Client: An arginine sits on a strand at one edge of this site, with an acidic helix alongside. The target is a PPOX class F420-dependent oxidoreductase from a Chloroflexota bacterium, and the binder is an antibody Fv.

Target: MATNGTLSAAEREFISAVRFGVLATIGHDGTPQQTVMWYDVRGDQIMMNTTADRIKRGNIQRDPRVSICIEEGYKYVTLRGVVAEIIDEPEAALNDILSLAVRYNPGTTPADHTQFLGQARQTLLIRIDRVLSNGLGG

Starting binder: VH: EVQLVESGGGLVQPGGSLRLSCAASGFTFEYYPMSWVRQAPGKGLEWVSVINPNGNTNYADSVKGRFTISRHNSKNTLYLQMNSLRAEDTAVYYCARSAVSLAVWGQGTTVTVSS VL: DIVMTQSPSFLSASVGDRVTITCRASQGSGGLVAWYQQKPGKAPKLLIYAASSLRSGVPSRFSGSGSGTEFTLTISSLQPEDFATYYCQQYDYSNTLTFGQGTKLEIK

Computed backbone of the complex, before any changes:
Amino acid sequence: MATNGTLSAAEREFISAVRFGVLATIGHDGTPQQTVMWYDVRGDQIMMNTTADRIKRGNIQRDPRVSICIEEGYKYVTLRGVVAEIIDEPEAALNDILSLAVRYNPGTTPADHTQFLGQARQTLLIRIDRVLSNGLGG
Amino acid sequence: EVQLVESGGGLVQPGGSLRLSCAASGFTFEYYPMSWVRQAPGKGLEWVSVINPNGNTNYADSVKGRFTISRHNSKNTLYLQMNSLRAEDTAVYYCARSAVSLAVWGQGTTVTVSS
Amino acid sequence: DIVMTQSPSFLSASVGDRVTITCRASQGSGGLVAWYQQKPGKAPKLLIYAASSLRSGVPSRFSGSGSGTEFTLTISSLQPEDFATYYCQQYDYSNTLTFGQGTKLEIK
């Protein structure tokens, strides 16, 4: 298991497959709050995209520490890190949610996902600081 | 203060080669797709090539096999290697940060292919 | 394969006029059409993305509309600084792009 924010080859392969991530953020009172999210691996960071969700957005602005759990039954990878950048440029955030939509709906194109055109989207770039995994055979 | 600055344009003979560079600053370069767009004198805009964050590339048919787009993420630099240049490649070449549209453009660098 | 055809190719109008420029795609884009303004010697500037979304800092006299294969850029009250060439652009998958041939707008 890698513990220093570096993904092993097995960990990178696992999280690079199309899976759902459970994003945990720190609420106002210190209580963790969790949401199931689409994500993609972008270099050494995790990309997520969300609407102006008051709970998630407010939490991250107050405390950028996050955790992401990605699982397939008995196998899992947990990523701990911080939201290092929020991209709120509308055309870039739109591009990102369209790329996620195509990733999670293979065989479609961005033109098939026009429901997002009217939404206020933001992209989260999450730096990985610590990695824990189980069941990957390494 | 997002900026893109092209360089490397100049006069080159037909059949020659030239390498364009684009220096990026003010944003997380490795995150974004990047494109080259050209404009021949007195003509419209023509998209040339894109390189995605994952390294996948695509090219306009007019340059496929002759031009190579690349990037060096730690140097925040985009490149266009142009080989087997022809008179019709004469244009101003812009680099642009790509998304569903091209929100950020450089000021361009001029390539002239003439004997 | 995708062709973007602008009309008119050339337009002359007076300050204060309402101006429309039309762009027709050979195939539908799902509304992923952008509009650019380019002044002589300058790089293009993005005005409108996703058919109708106005980029921050662009004057509100600019608007975009359309769906399917037909898209329109409108300038509601033409100003002297609006003299320029205007391009539409369709976004395709894999981040490839296709531009229309341009519309030159002259102000009289």

Consultant: Every structure and binding change here is computed, not measured. Numbering runs sequentially along each chain; binder residues carry VH or VL, and unlabelled ones are the target's.

Client: Which direction does binding move with VH Ala99→Tyr?

Consultant: Downward, in the prediction. In CDR-H3, the alanine lies against Glu91 and Asn95 on the helix. Tyrosine reaches Pro110 instead, and the pose shifts, drawing VH Val100 off Glu91 and Leu94. The bulk seems hard to accommodate in this setting.

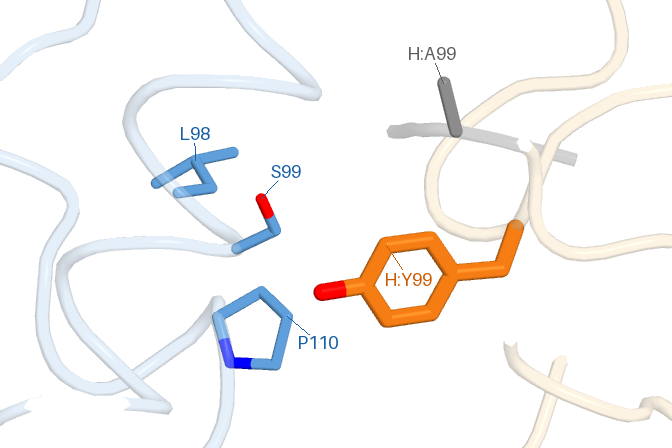
VH Ala99→Tyr near Leu98, Ser99 and Pro110, with the old binder overlaid on the new pose, the old side chain gray, the new orange and target residues blue. These views use one predicted model apiece and draw its polar contacts as dashes; only those that persist from model to model count as bonds in the text.

Client: Categorise VH Ala99→Leu.

Consultant: Predicted affinity-reducing. Leucine only grazes Asn95 and Pro110. The pose shifts again, costing the same VH Val100 contacts and VH Thr28's hydrogen bond to Glu85. The starting design remains the incumbent.

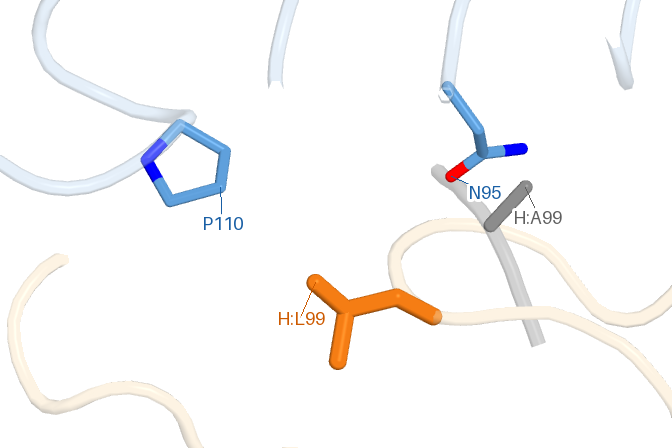
VH Ala99→Leu near Asn95 and Pro110, with the old binder overlaid on the new pose.

Client: Would VH Tyr31→Asp be considered affinity-maturing?

Consultant: No, it sharply erodes predicted affinity. This CDR-H1 tyrosine rests on Arg42 and Leu125; with aspartate, no reliable complex emerges. A short, charged side chain probably suits the greasy leucine poorly, despite the neighbouring arginine.

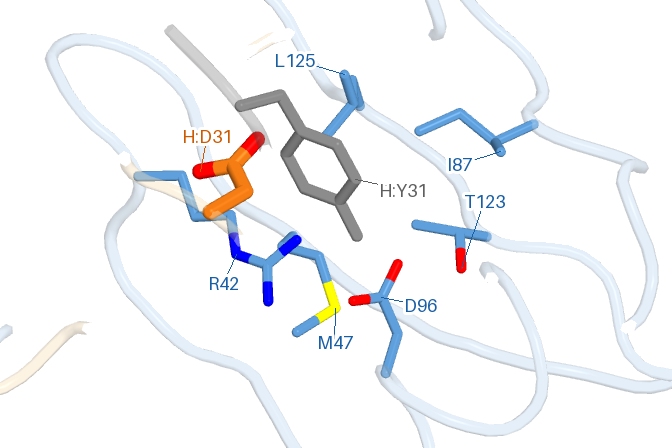
VH Tyr31→Asp with Arg42, Ile87, Asp96 and Leu125.

Client: How would VH Tyr32→Glu fare against the incumbent?

Consultant: Likely far worse. The tyrosine merely brushes Ile87, Glu89 and Ala92, yet the variant has no trustworthy pose. Repulsion from Glu89 or lost loop support might explain it.

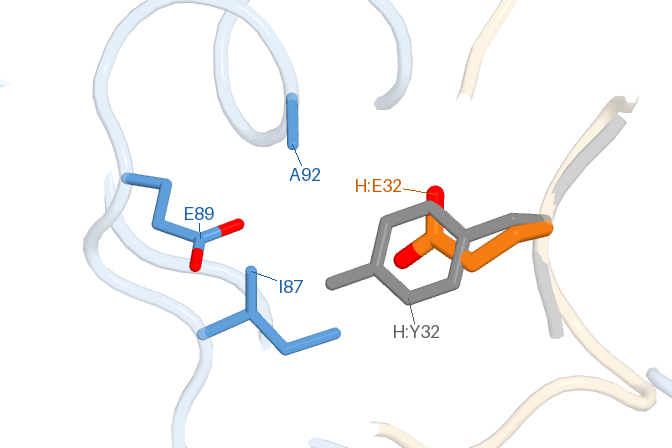
VH Tyr32→Glu, overlaid on the earlier pose, with Ile87, Glu89 and Ala92.

Client: Which way does VH Pro33→Tyr move binding?

Consultant: Upward, as modelled, making this the incumbent. Proline skims Asn95, while tyrosine lightly touches Arg42, Asp96 and Ser99 too. The benefit may be indirect: VH Asn54 gains hydrogen bonds to the backbone of Val41 and Gly43, and VH Ala99 meets Ala92.

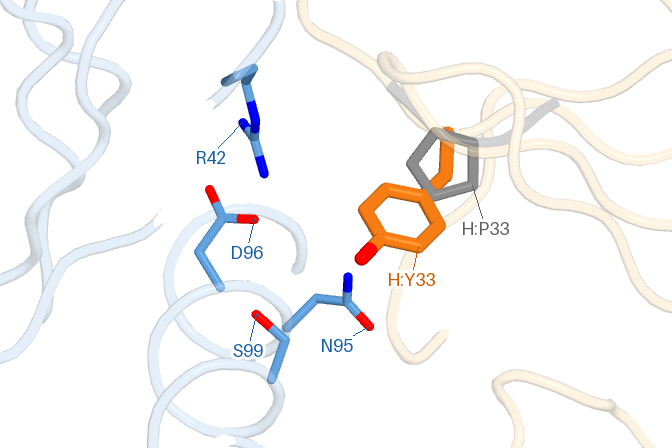
VH Pro33→Tyr with Arg42, Asn95, Asp96 and Ser99.

Client: How do you categorise VH Tyr31→Phe/VL Tyr91→Phe?

Consultant: Predicted affinity-enhancing, and both carry forward. VH Phe31 gives up a hydrogen bond to Gln45 but stays against Gln45, Glu85 and Leu125, and its backbone bonds to Arg42. VL Phe91, in CDR-L3, loses the bond to Asn95 but keeps Pro110. Both hydroxyls look dispensable, though neither change is isolated.

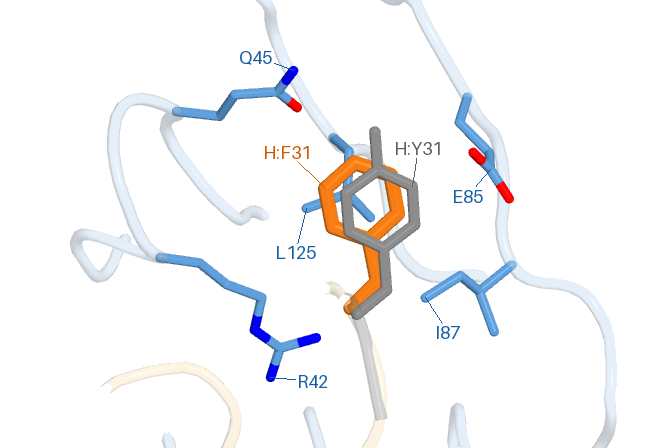
VH Tyr31→Phe with Arg42, Gln45, Glu85 and Leu125.

Client: Does VH Phe31→Gln/VH Ala99→Tyr/VL Tyr93→Ser mature affinity?

Consultant: Yes, by prediction, and it becomes the incumbent. VH Gln31 keeps the backbone bond, adds side-chain hydrogen bonds to Arg42 and Asp96, and lies against Ile87 and Leu125. An amide can both donate and accept, which suits these oppositely charged partners.

In a shifted pose, VH Tyr99 covers Asn95, Leu98, Ser99 and Pro110, its backbone bonding to Asn95. VL Ser93 largely lets go of Thr109, and VH Asn54 loses its bonds. Since VH Tyr99 hurts alone in the starting design, context probably matters; no single change earns the credit.

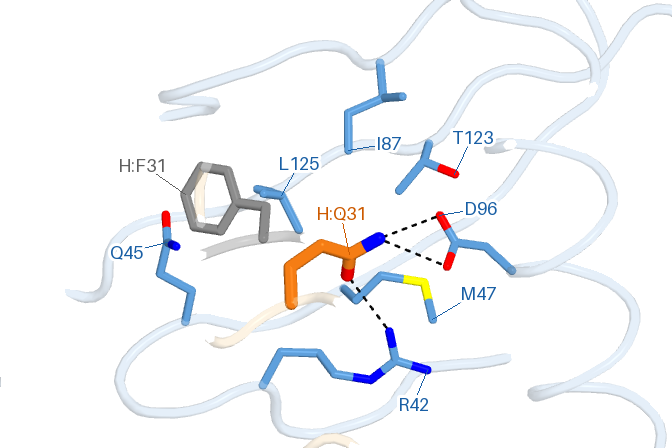
VH Phe31→Gln with Arg42, Ile87, Asp96 and Leu125.

Client: Were the binder to carry VH Gln31→Phe/VL Ser93→Tyr, how would it fare?

Consultant: Likely far worse than the incumbent. Phenylalanine touches Arg42, Gln45 and Leu125 but cannot replace the amide's hydrogen bonds, and VH Thr28 loses Glu85 and Leu125. VL Tyr93 finds Ala111 and Asp112. At least one of these reversions appears to suit the new arrangement poorly.

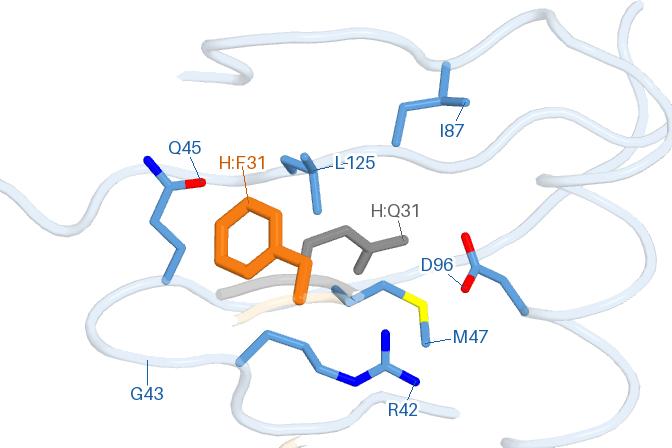
VH Gln31→Phe with Arg42, Gln45, Asp96 and Leu125.

Client: Where does binding go with VH Tyr33→Pro/VH Ser98→Gly/VH Ser101→Phe?

Consultant: Downward, as computed. Proline gives up Ser99, and glycine loses a faint touch on Asn95. VH Phe101 trades a hydrogen bond to Glu91 for glancing contact with Glu91 and Leu94. Any of these could contribute.

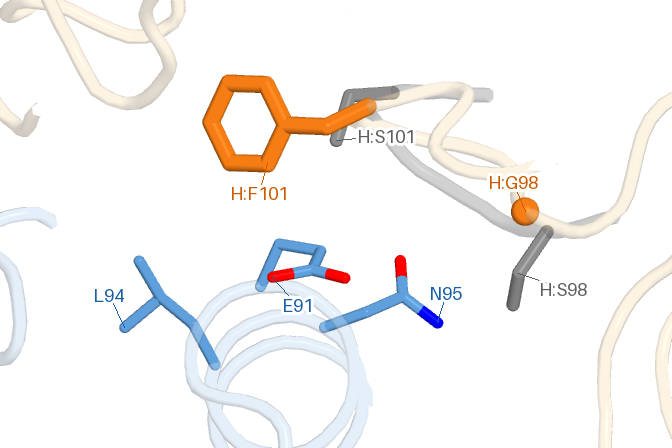
VH Ser101→Phe and VH Ser98→Gly with Glu91, Leu94 and Asn95.

Client: Categorise VL Tyr49→Lys.

Consultant: Strongly affinity-reducing, in the prediction. This framework tyrosine lies across Pro90, Glu91 and Leu94, and lysine leaves the pose uncertain. The helix start seems to favor a broad ring over a complementary charge.

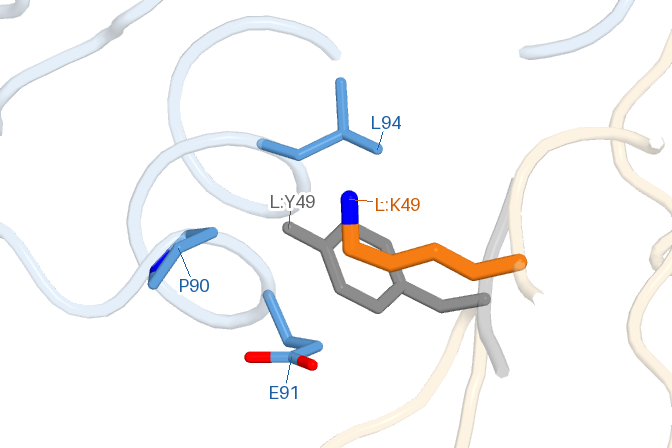
VL Tyr49→Lys with Pro90, Glu91 and Leu94.

Client: Is VH Pro53→Leu a maturing change?

Consultant: No, predicted affinity falls steeply. Either residue at this CDR-H2 position contacts Arg42, though VH Tyr99 loses its backbone bond to Asn95. The contacts hardly explain so large a drop; proline may hold the loop in shape.

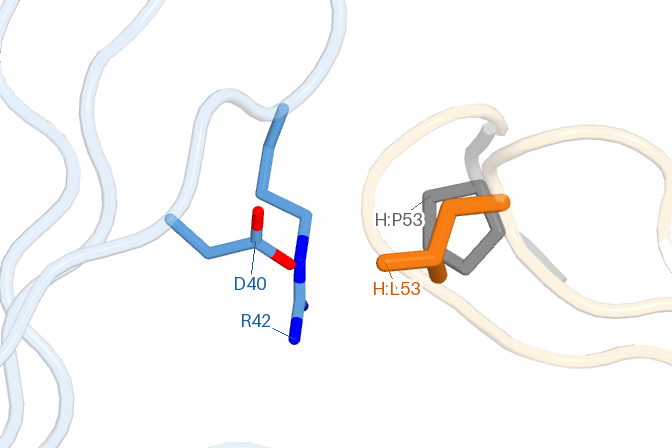
VH Pro53→Leu with Asp40 and Arg42.

Client: How would VH Gln31→Tyr/VL Gly30→Asn compare with the incumbent?

Consultant: Likely far worse. Tyrosine bonds to Gln45 but forfeits the side-chain bonds to Arg42 and Asp96, and VH Thr28 again loses its hold. In CDR-L1, asparagine sits more closely against Ala111 and Thr114 than glycine does. The resemblance to the phenylalanine reversion points toward VH position 31, without isolating it.

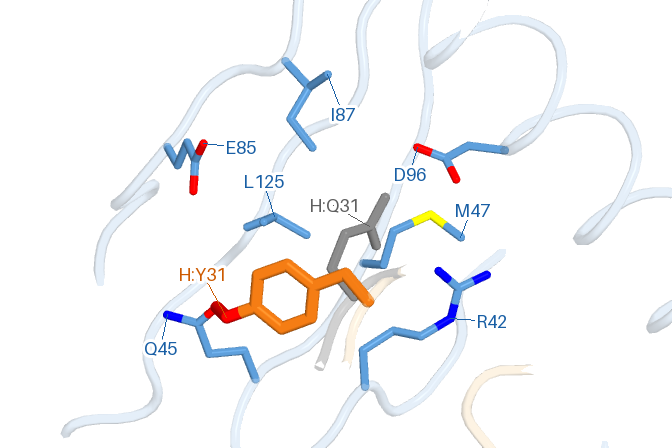
VH Gln31→Tyr with Arg42, Gln45, Asp96 and Leu125.

Client: Which direction does binding take with VH Glu30→Asn/VL Tyr49→Ile?

Consultant: Downward, as predicted. The glutamate touches Arg42 and Gly43 and bonds to Asp44's backbone; asparagine makes no lasting contact. Isoleucine retains Pro90 and Glu91 but misses Leu94. Both replacements may lack the reach.

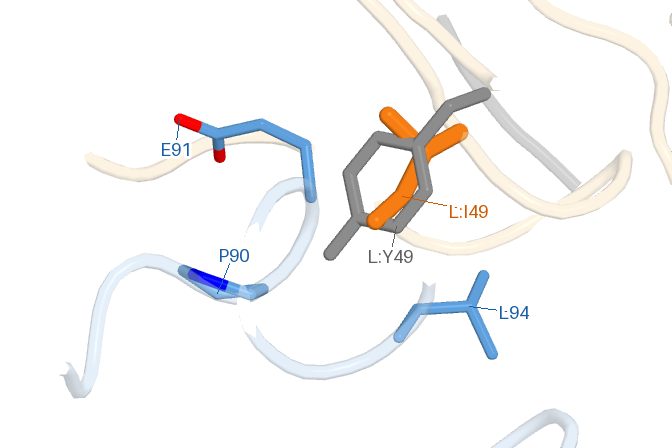
VL Tyr49→Ile with Pro90, Glu91 and Leu94.

Client: Categorise VH Tyr33→Glu/VL Ser56→Arg/VL Ser93→Thr.

Consultant: Predicted affinity-reducing. VH Glu33 exchanges Ser99 for a hydrogen bond to Asn95. In CDR-L2, VL Arg56 replaces a light touch on Glu89 with a salt bridge and backbone bond to Asp88, while VL Thr93 stays marginal. VH Tyr99 loses Asn95, however, which may outweigh the new polar contacts.

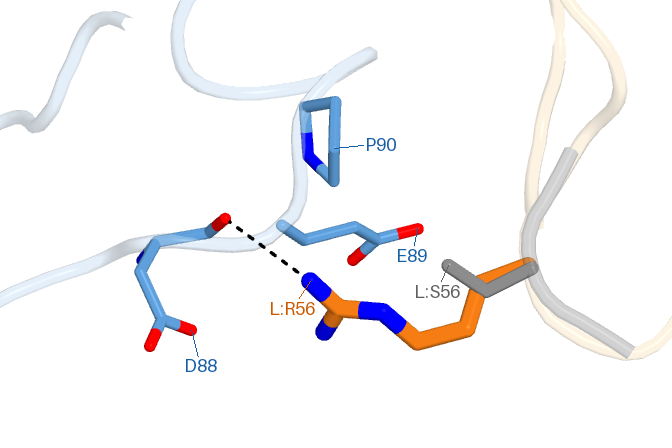
VL Ser56→Arg with Asp88, Glu89 and Pro90.

Client: Which design comes out best overall?

Consultant: The one carrying VH Tyr31→Gln/VH Pro33→Tyr/VH Ala99→Tyr/VL Tyr91→Phe/VL Tyr93→Ser. It is predicted to bind far better than the start, with a confidently modelled interface.

Its sequence: VH: EVQLVESGGGLVQPGGSLRLSCAASGFTFEQYYMSWVRQAPGKGLEWVSVINPNGNTNYADSVKGRFTISRHNSKNTLYLQMNSLRAEDTAVYYCARSYVSLAVWGQGTTVTVSS VL: DIVMTQSPSFLSASVGDRVTITCRASQGSGGLVAWYQQKPGKAPKLLIYAASSLRSGVPSRFSGSGSGTEFTLTISSLQPEDFATYYCQQFDSSNTLTFGQGTKLEIK

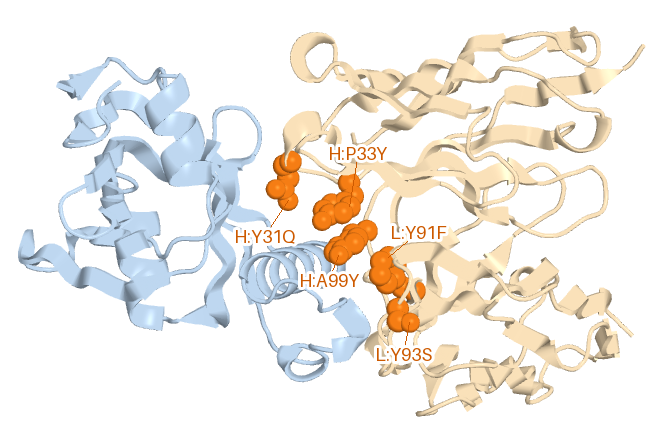
The final complex, with the target pale blue, the binder pale orange and side chains that differ from the start as orange spheres.

Client: So what does this target want?

Consultant: Around Arg42, the predictions favor VH Gln31's amide reaching to Asp96, supported by VH Thr28, VH Glu30 and VH Pro53. Along the helix, they favor aromatics: VL Tyr49 over Pro90 and Leu94, VH Tyr33 at Ser99, and, in this combination, VH Tyr99 stretching from Asn95 to Pro110. VH Val100 and VL Phe91 add nonpolar cover on Pro110, while VH Ser101 offers Glu91 a hydroxyl.

They disfavor acids at VH 31 and 32, lysine at VL 49, leucine at VH 53, and enlarging VH 99 alone in the starting design. Several preferences rest on grouped changes, so keep the favored residues together.